# Mutations in an antibody Fv modelled against a bis(5'-nucleosyl)-tetraphosphatase

Target sequence: MKPLKKVKEVSSGFVVYTIDRERILYLLLKHTTHWSFPKGHIEHRDNNDLLATAKREMMEETGIENFEIIDGFHKVLSYTFIKDNAEVTKDVHYFLARCFKKEPIELSKEHTDYGWFPLRVAYIKLKFENARELLLEAHEFIKKIHGI

Starting Fv sequence: VH: EVKLHQSGAELVNPGASVKISCKAPGYLFRSSKIEWVKQRPGHGLEWIGEIYTKDGDTNYNEKFKDKATFTADTSSNTAYMQLSSLTSDDSAVYYCAKILQGYWGQGTTVTVSS VL: DIELTQSPSSMYASLGERVTITCKASQDIDYYVNWFQQKPGKSPKTLIYHADNLMDGVPSRFSGSGSGQDYSLIISSLEFEDMGIYYCLQYKDKPWTFGGGTKLELK

In silico complex, binder last:
Amino acid sequence: MKPLKKVKEVSSGFVVYTIDRERILYLLLKHTTHWSFPKGHIEHRDNNDLLATAKREMMEETGIENFEIIDGFHKVLSYTFIKDNAEVTKDVHYFLARCFKKEPIELSKEHTDYGWFPLRVAYIKLKFENARELLLEAHEFIKKIHGI
Amino acid sequence: EVKLHQSGAELVNPGASVKISCKAPGYLFRSSKIEWVKQRPGHGLEWIGEIYTKDGDTNYNEKFKDKATFTADTSSNTAYMQLSSLTSDDSAVYYCAKILQGYWGQGTTVTVSS
Amino acid sequence: DIELTQSPSSMYASLGERVTITCKASQDIDYYVNWFQQKPGKSPKTLIYHADNLMDGVPSRFSGSGSGQDYSLIISSLEFEDMGIYYCLQYKDKPWTFGGGTKLELK
């Protein structure tokens, strides 16, 4: 029995939120059957700058130009899966971005839907436990920085 | 300020082809897709279709799939629409746009002589 | 294809008047509607996106409303610069389709 190749993948993205009429809303994108935050693979043109990757993927996946990066939030989601006879370990680095309103959205091809969701709905739509934990951590951080 | 810049007006013979260009800033060009829109007096606005600029995938309105061909050149951040087998019905103003983001080119007038 | 029926096709209104333009879809479009203004010789300008969100730089006298198949653009107090043609667009399903337009002229 041959051992599988081991491959590492690195992605970066944002937990994206806005405050609408004193409610925190989270932007989720739908890829095939699952919802997630905007993210994508690091590319050579990003010069190994994870935040540059996150900014580029934000624009490419959602078309959002106007947002503020919130300092002091950086979380890593790590998981392993089998792909093309390789064991892939993927790290997704999440930062925090605030939009000033529910910005107009232009989805990238691989996404079929989007939405701005309050915490409870976002939690339900994020089916993976680590993504749910990320959401809850972001929610507490956002409440702290906005005094709510 | 116009973020999407289109090529100039065209006067062409019936049966010929024309190629319209649409140049965008790189950050905007790489974002999702560029749409193409036709406007004739008395016929309003018609969505011709779209091209995803990263991989060149296209979606055409069925009405235009034998009329229009989209391409994109990532090295020049320029999208193109070629219109073929021109008739007087193709005389119109053509826009490139990122409609949902609110960016429209200045328009390209195509006039097909009779 | 989803058809958008825009009403009225043209109208005259006075300065300060409240103007309402309607857009009826042939099926439910679930708030996937944008509104545009076009002045003579100019490109369309987005006023309202996703039914009721005001685009940056658009005066607050413009608003959008509606649900299901029925949507409206409202100008609360008409100003001289509001002359032009107004269009709705649905982006629920492809092909994306526009309403026939409403020409707004001052009395």

The target was bis(5'-nucleosyl)-tetraphosphatase [asymmetrical] from a candidate division WOR-3 bacterium. The site consisted mainly of two loops, G63 to N66 and K101 to K109, together with helical residues R45, M59 and E60 and strand residues D113 and Y114. It presented both acidic and basic side chains.

All structures and binding outcomes here were computed predictions, not measurements. Binder residues are marked HC (heavy chain) or LC (light chain) and numbered sequentially along each chain. Each trial was built on, and compared with, the best design up to that point, called the reference.

## Trial 1. L to Y at LC position 54

With L to Y at LC position 54, in CDR-L2, predicted binding improved. Both residues formed a hydrogen bond to target K101 through their own backbone, which any side chain could in principle leave intact. The larger aromatic group added no contact with the target, so the contacts did not explain the gain. The variant became the reference.

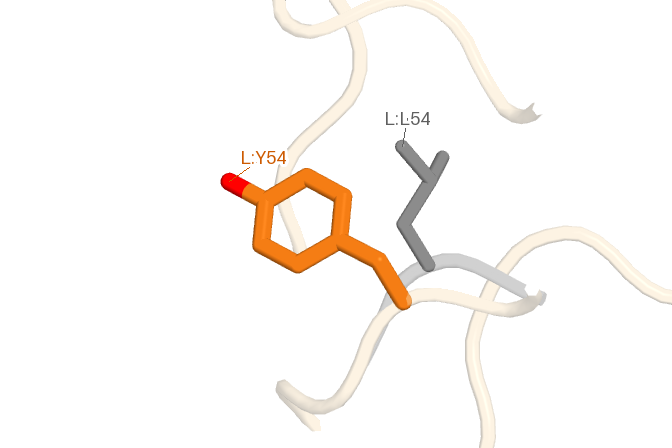
L to Y at LC position 54, with the old side chain gray and the new one orange; target residues, blue in the close-ups, were too distant to be drawn here. The close-ups each come from a single predicted structure, whose polar contacts are dashed; a bond that most other predictions lack is treated as absent in the text.

## Trial 2. Y to S at HC position 27

For Y to S at HC position 27, in CDR-H1, the forecast was much worse binding. The tyrosine had rested against target M59, and the variant could not be placed on the target with confidence. Serine retains a hydroxyl but has neither the reach nor the broad face of a ring, so the loss probably reflected poorer cover of the methionine. HC Y27 was retained.

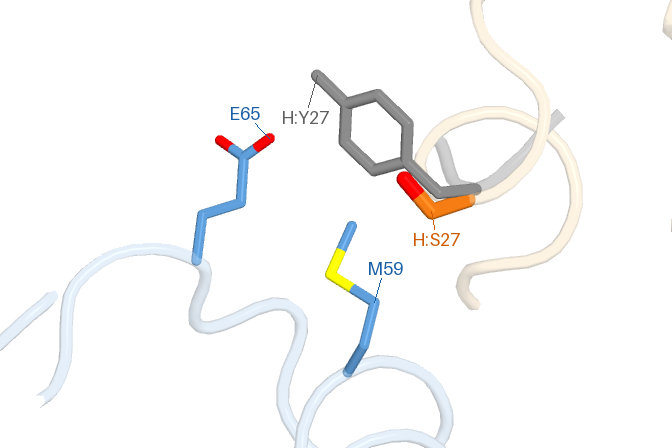
Y to S at HC position 27, shown with target M59 and E65.

## Trial 3. D to K at LC position 56

Modelling D to K at LC position 56, in CDR-L2, suggested far poorer binding. The aspartate had formed a salt bridge with target K101, and no reliable arrangement of the complex emerged without it. Reversing the charge presumably replaced that attraction with repulsion between two lysines. The mutation was discarded.

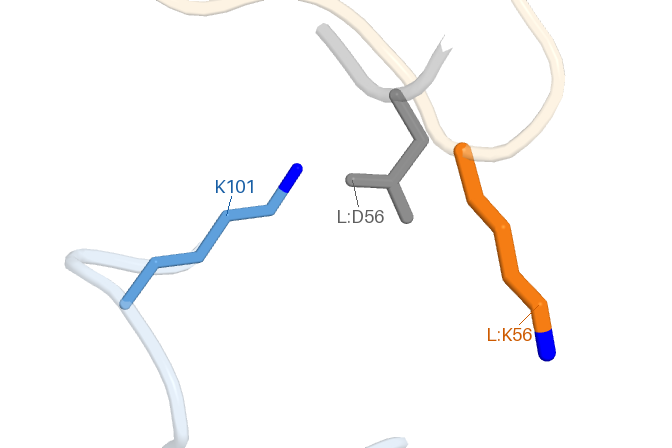
D to K at LC position 56, shown with target K101.

## Trial 4. Q to K at HC position 101

Once the binder acquired Q to K at HC position 101, in CDR-H3, the complex was predicted to be much more stable. The glutamine had hydrogen-bonded to the backbone of target G63 and lain against G63 and E106. Lysine preserved the hydrogen bond, packed against target E65 and E106, and added a salt bridge to E65. A long, positively charged donor appeared well suited to this spot between two glutamates.

Nearby, HC Y27 gained a hydrogen bond to target E65 and HC K98 a salt bridge to target E106, while HC K33 and HC L100 lost their packing against E106. The benefit may therefore have included a local rearrangement. This variant became the reference.

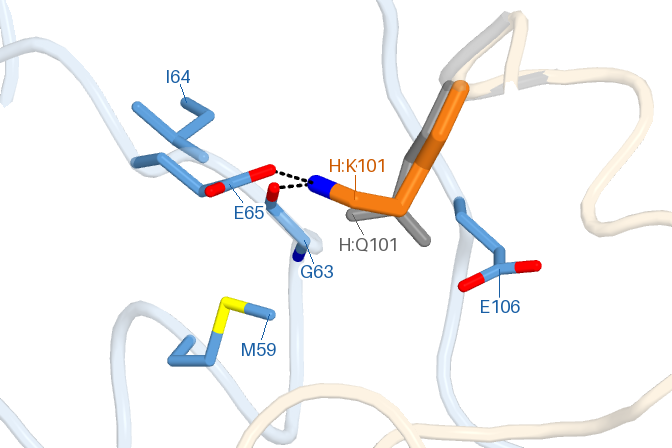
Q to K at HC position 101, shown with target M59, G63, I64, E65 and E106.

## Trial 5. K to E at HC position 33

The computed effect on binding of K to E at HC position 33, in CDR-H1, was strongly unfavorable. The lysine only grazed target E106 in the reference, but its replacement put a negative charge close to that glutamate, probably causing repulsion. Hydrogen bonds from HC Y27 to target E65 and from HC S31 to the target M59 backbone disappeared. LC Y32 gained packing on target Y114, and HC E35 no longer sat close to E106, but these changes evidently did not compensate. The reference was unchanged.

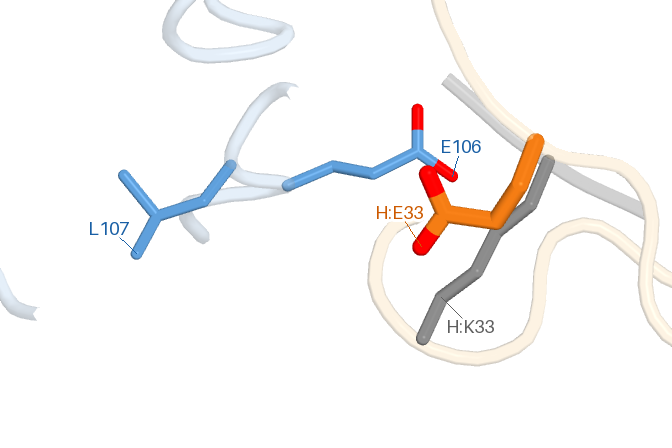
K to E at HC position 33, shown with target E106 and L107.

## Trial 6. K to D at HC position 33

Introduced into the reference, K to D at HC position 33 produced a large predicted loss in binding. The position of the binder became too uncertain to assign contacts. Together, the two acidic substitutions suggested that charge near target E106 mattered even where direct contact was slight, and that a shorter acid offered no relief. HC K33 stayed.

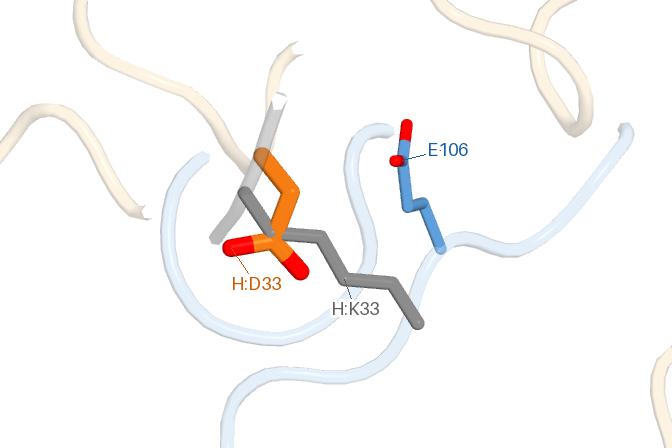
K to D at HC position 33, shown with target E106.

## Trial 7. Y to W at LC position 32

With Y to W at LC position 32, in CDR-L1, predicted binding held about steady. The tyrosine had hydrogen-bonded to target D113, whereas the larger tryptophan packed against target Y114 instead. A polar contact seemed to have been traded for an aromatic one of similar value. The mutation was not carried forward.

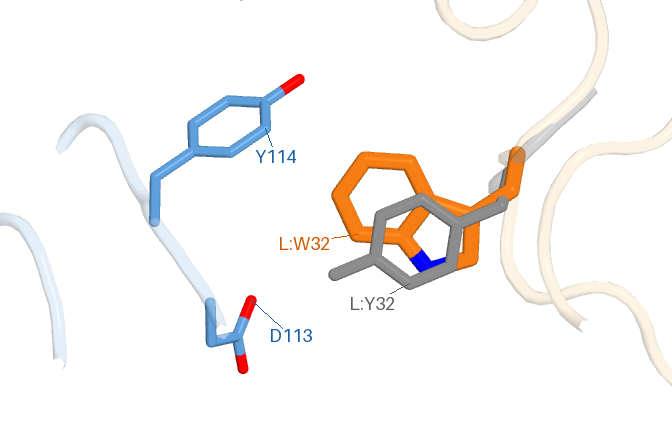
Y to W at LC position 32, shown with target D113 and Y114.

## Trial 8. K to S at HC position 101

For K to S at HC position 101, the prediction was worse binding. Serine formed a hydrogen bond to target E106 but gave up the lysine's packing, its bond to the target G63 backbone and its salt bridge with target E65. Elsewhere, HC R30 paired with target E60 and HC L100 packed on E106, while LC Y49 lost packing on target K102. The short, neutral side chain apparently could not bridge the two loops as lysine had. HC K101 was retained.

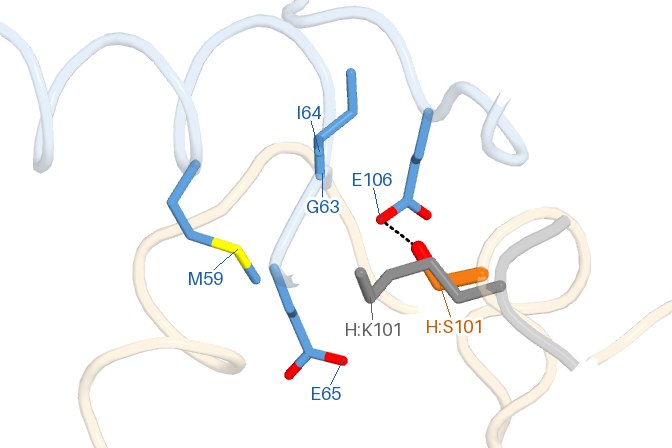
K to S at HC position 101, shown with target M59, G63, I64, E65 and E106.

## Trial 9. K to E at HC position 101 and N to V at LC position 53

Modelling K to E at HC position 101 together with N to V at LC position 53 suggested far poorer binding. No dependable model of the complex was obtained. The HC mutation would remove the salt bridge to target E65 and set an acid beside E65 and E106, whereas LC N53, in CDR-L2, had made only marginal contact with target K102. Charge reversal was the more plausible cause, although neither mutation was tested alone. Both were dropped.

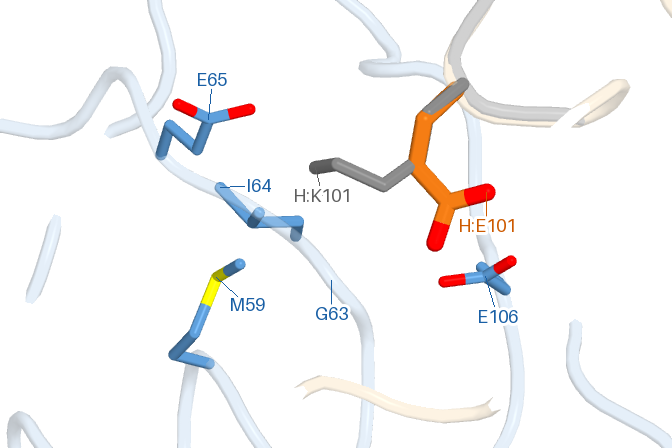
K to E at HC position 101, with the variant laid onto the earlier design's pose beside target M59, G63, I64, E65 and E106.

## Trial 10. L to Y at HC position 28 and N to Q at LC position 53

With the binder carrying L to Y at HC position 28 and N to Q at LC position 53, the complex was expected to be less stable. HC Y28, in CDR-H1, kept the leucine's contact with target M59 and added packing and a hydrogen bond to target E65. The longer LC Q53 packed against target K102.

However, HC Y27 lost its hydrogen bond to E65, and HC K101 and HC Y103 no longer packed against it. The new ring may have displaced better partners of that glutamate, but the effects of the two mutations could not be separated. Neither was kept.

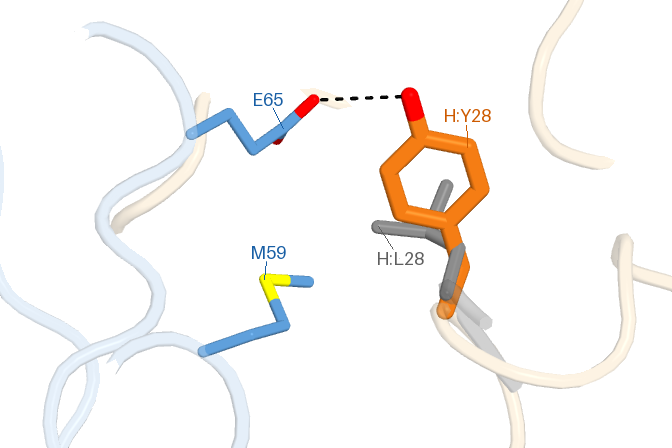
L to Y at HC position 28, shown with target M59 and E65.

## Trial 11. D to W at HC position 55

The computed effect on binding of D to W at HC position 55, in CDR-H2, was unfavorable. The aspartate had formed a salt bridge with target K109, while tryptophan found no lasting contact. The salt bridge between HC K54 and target E60 was also lost, as was the packing of LC Y49 on target K102. Aromatic bulk appeared to be a poor substitute for a complementary charge here, and the reference stood.

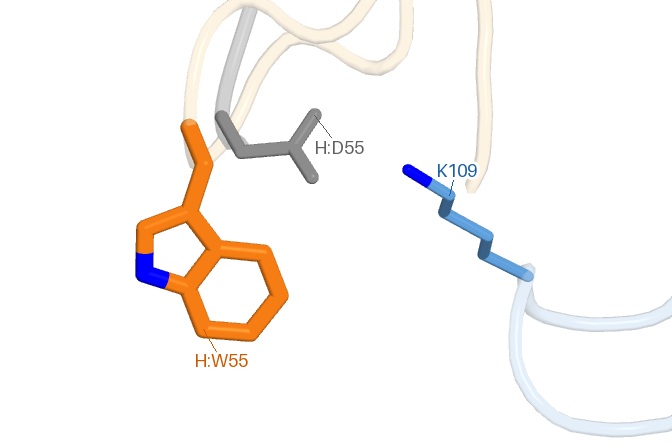
D to W at HC position 55, shown with target K109.

## Trial 12. Y to N at LC position 91

Introduced into the reference, Y to N at LC position 91, in CDR-L3, caused a steep fall in predicted binding. The variant had no well-defined placement on the target. The tyrosine had only brushed target Y114, so its contacts did not account for the result. The ring may have supported the neighboring binder loops, and it was retained.

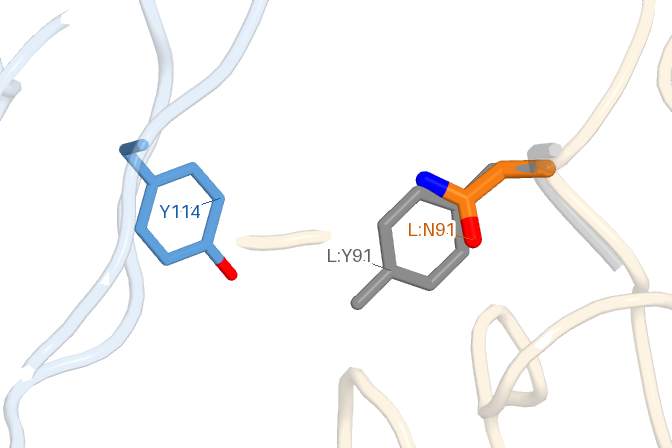
Y to N at LC position 91, with the variant laid onto the earlier design's pose beside target Y114.

## Trial 13. Y to K at LC position 32 and Y to F at LC position 49

With Y to K at LC position 32 and Y to F at LC position 49, predicted binding improved. LC K32 replaced the hydrogen bond to target D113 with a salt bridge. In the framework, LC F49 still packed against target E103 and P104 but lost the tyrosine's packing and backbone hydrogen bond at target K102.

The new charge pair was a plausible source of the gain, since exchanging one aromatic residue for another at LC position 32 had made little difference. Neither mutation was isolated, however, and both entered the new reference.

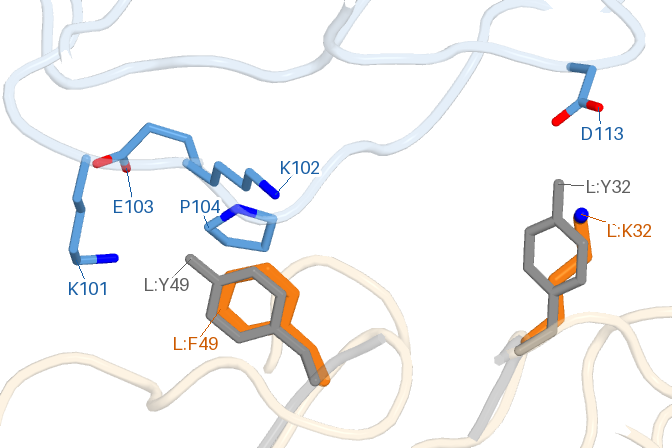
Y to F at LC position 49 and Y to K at LC position 32, shown with target K101, K102, E103, P104 and D113.

## Trial 14. D to N at HC position 55 and L to K at HC position 100

For D to N at HC position 55 combined with L to K at HC position 100, the forecast was much worse binding. Asparagine, similar to aspartate in size but neutral, lost the salt bridge to target K109 and made no persistent contact. In CDR-H3, lysine merely skimmed target P104, I105 and E106, as leucine had, and formed no salt bridge.

CDR-H1 also loosened: HC Y27 and HC S31 lost their packing and hydrogen bond, respectively, at target M59, and HC S32 lost packing on target E106. The result was consistent with a need for an acid at HC position 55, though either mutation could have contributed. Both were discarded.

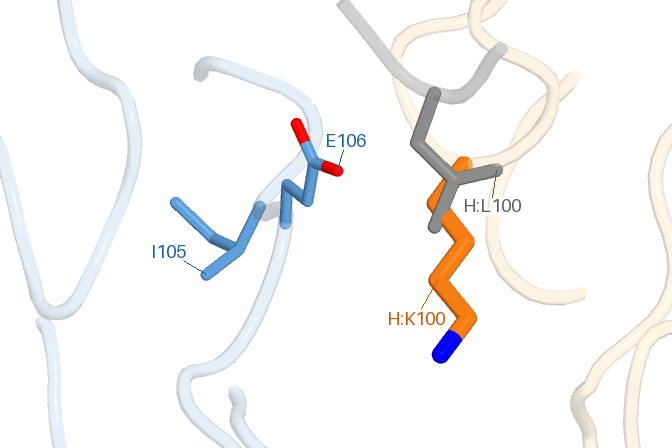
L to K at HC position 100, shown with target I105 and E106.

## Trial 15. Y to D at HC position 52

Modelling Y to D at HC position 52, in CDR-H2, suggested far poorer binding. The tyrosine had packed against target K109. Aspartate, despite its complementary charge, made no stable contact, and the binder shifted on the target. HC S32 gained a hydrogen bond to target E106 and HC K101 reached target E103 and the P104 backbone, but HC Y27 lost its hold on target M59 and E65. The ring had probably helped to seat the binder by lying along the lysine side chain. The reference was unchanged.

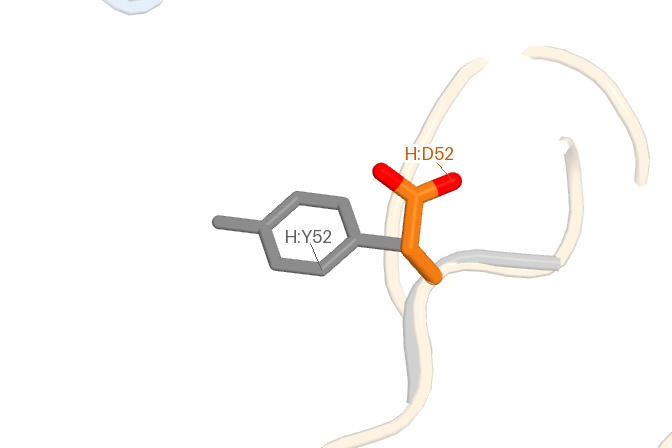
Y to D at HC position 52, with the old binder laid onto the new pose and no target residue close enough to be drawn.

## Final design and preferences of the target

The best design was the variant from trial 13. It carried Q to K at HC position 101, and L to Y, Y to K and Y to F at LC positions 54, 32 and 49, respectively. Its interface was modelled with confidence, and it was predicted to bind far better than the starting Fv.

Final Fv sequence: VH: EVKLHQSGAELVNPGASVKISCKAPGYLFRSSKIEWVKQRPGHGLEWIGEIYTKDGDTNYNEKFKDKATFTADTSSNTAYMQLSSLTSDDSAVYYCAKILKGYWGQGTTVTVSS VL: DIELTQSPSSMYASLGERVTITCKASQDIDYKVNWFQQKPGKSPKTLIFHADNYMDGVPSRFSGSGSGQDYSLIISSLEFEDMGIYYCLQYKDKPWTFGGGTKLELK

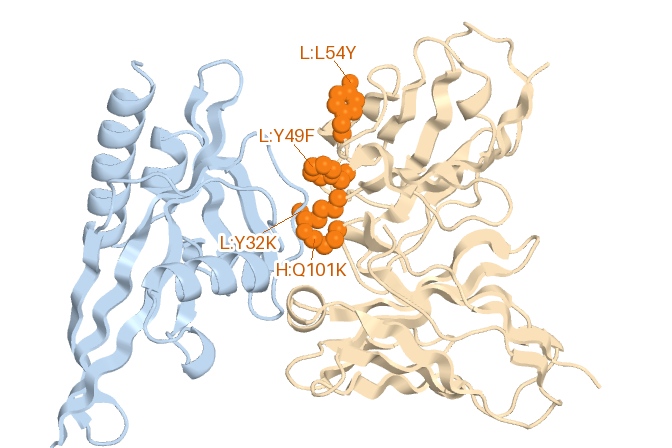
The whole final complex, with the target pale blue, the binder pale orange and side chains that differ from the start as orange spheres.

The predictions favored matching each charged patch of the target. Its acidic residues were best met by lysines: HC K101 bonding to E65 and the G63 backbone, HC K98 and HC K33 near E106, and, less certainly, LC K32 at D113. Its lysines were matched by aspartates, with LC D56 at K101 and HC D55 and HC D57 at K109.

The models also favored aromatic rings at HC position 27, against target M59, and HC position 52, against target K109. Phenylalanine at LC position 49 sufficed to cover target E103 and P104, and tyrosine was preferred at LC positions 54 and 91 for reasons the contacts left unclear. The changes to avoid, according to the predictions, were acids near target E65 or E106, a lysine facing target K101, loss of the acid at HC position 55, small polar replacements for the key tyrosines and, tentatively, extra bulk among the existing partners of target E65.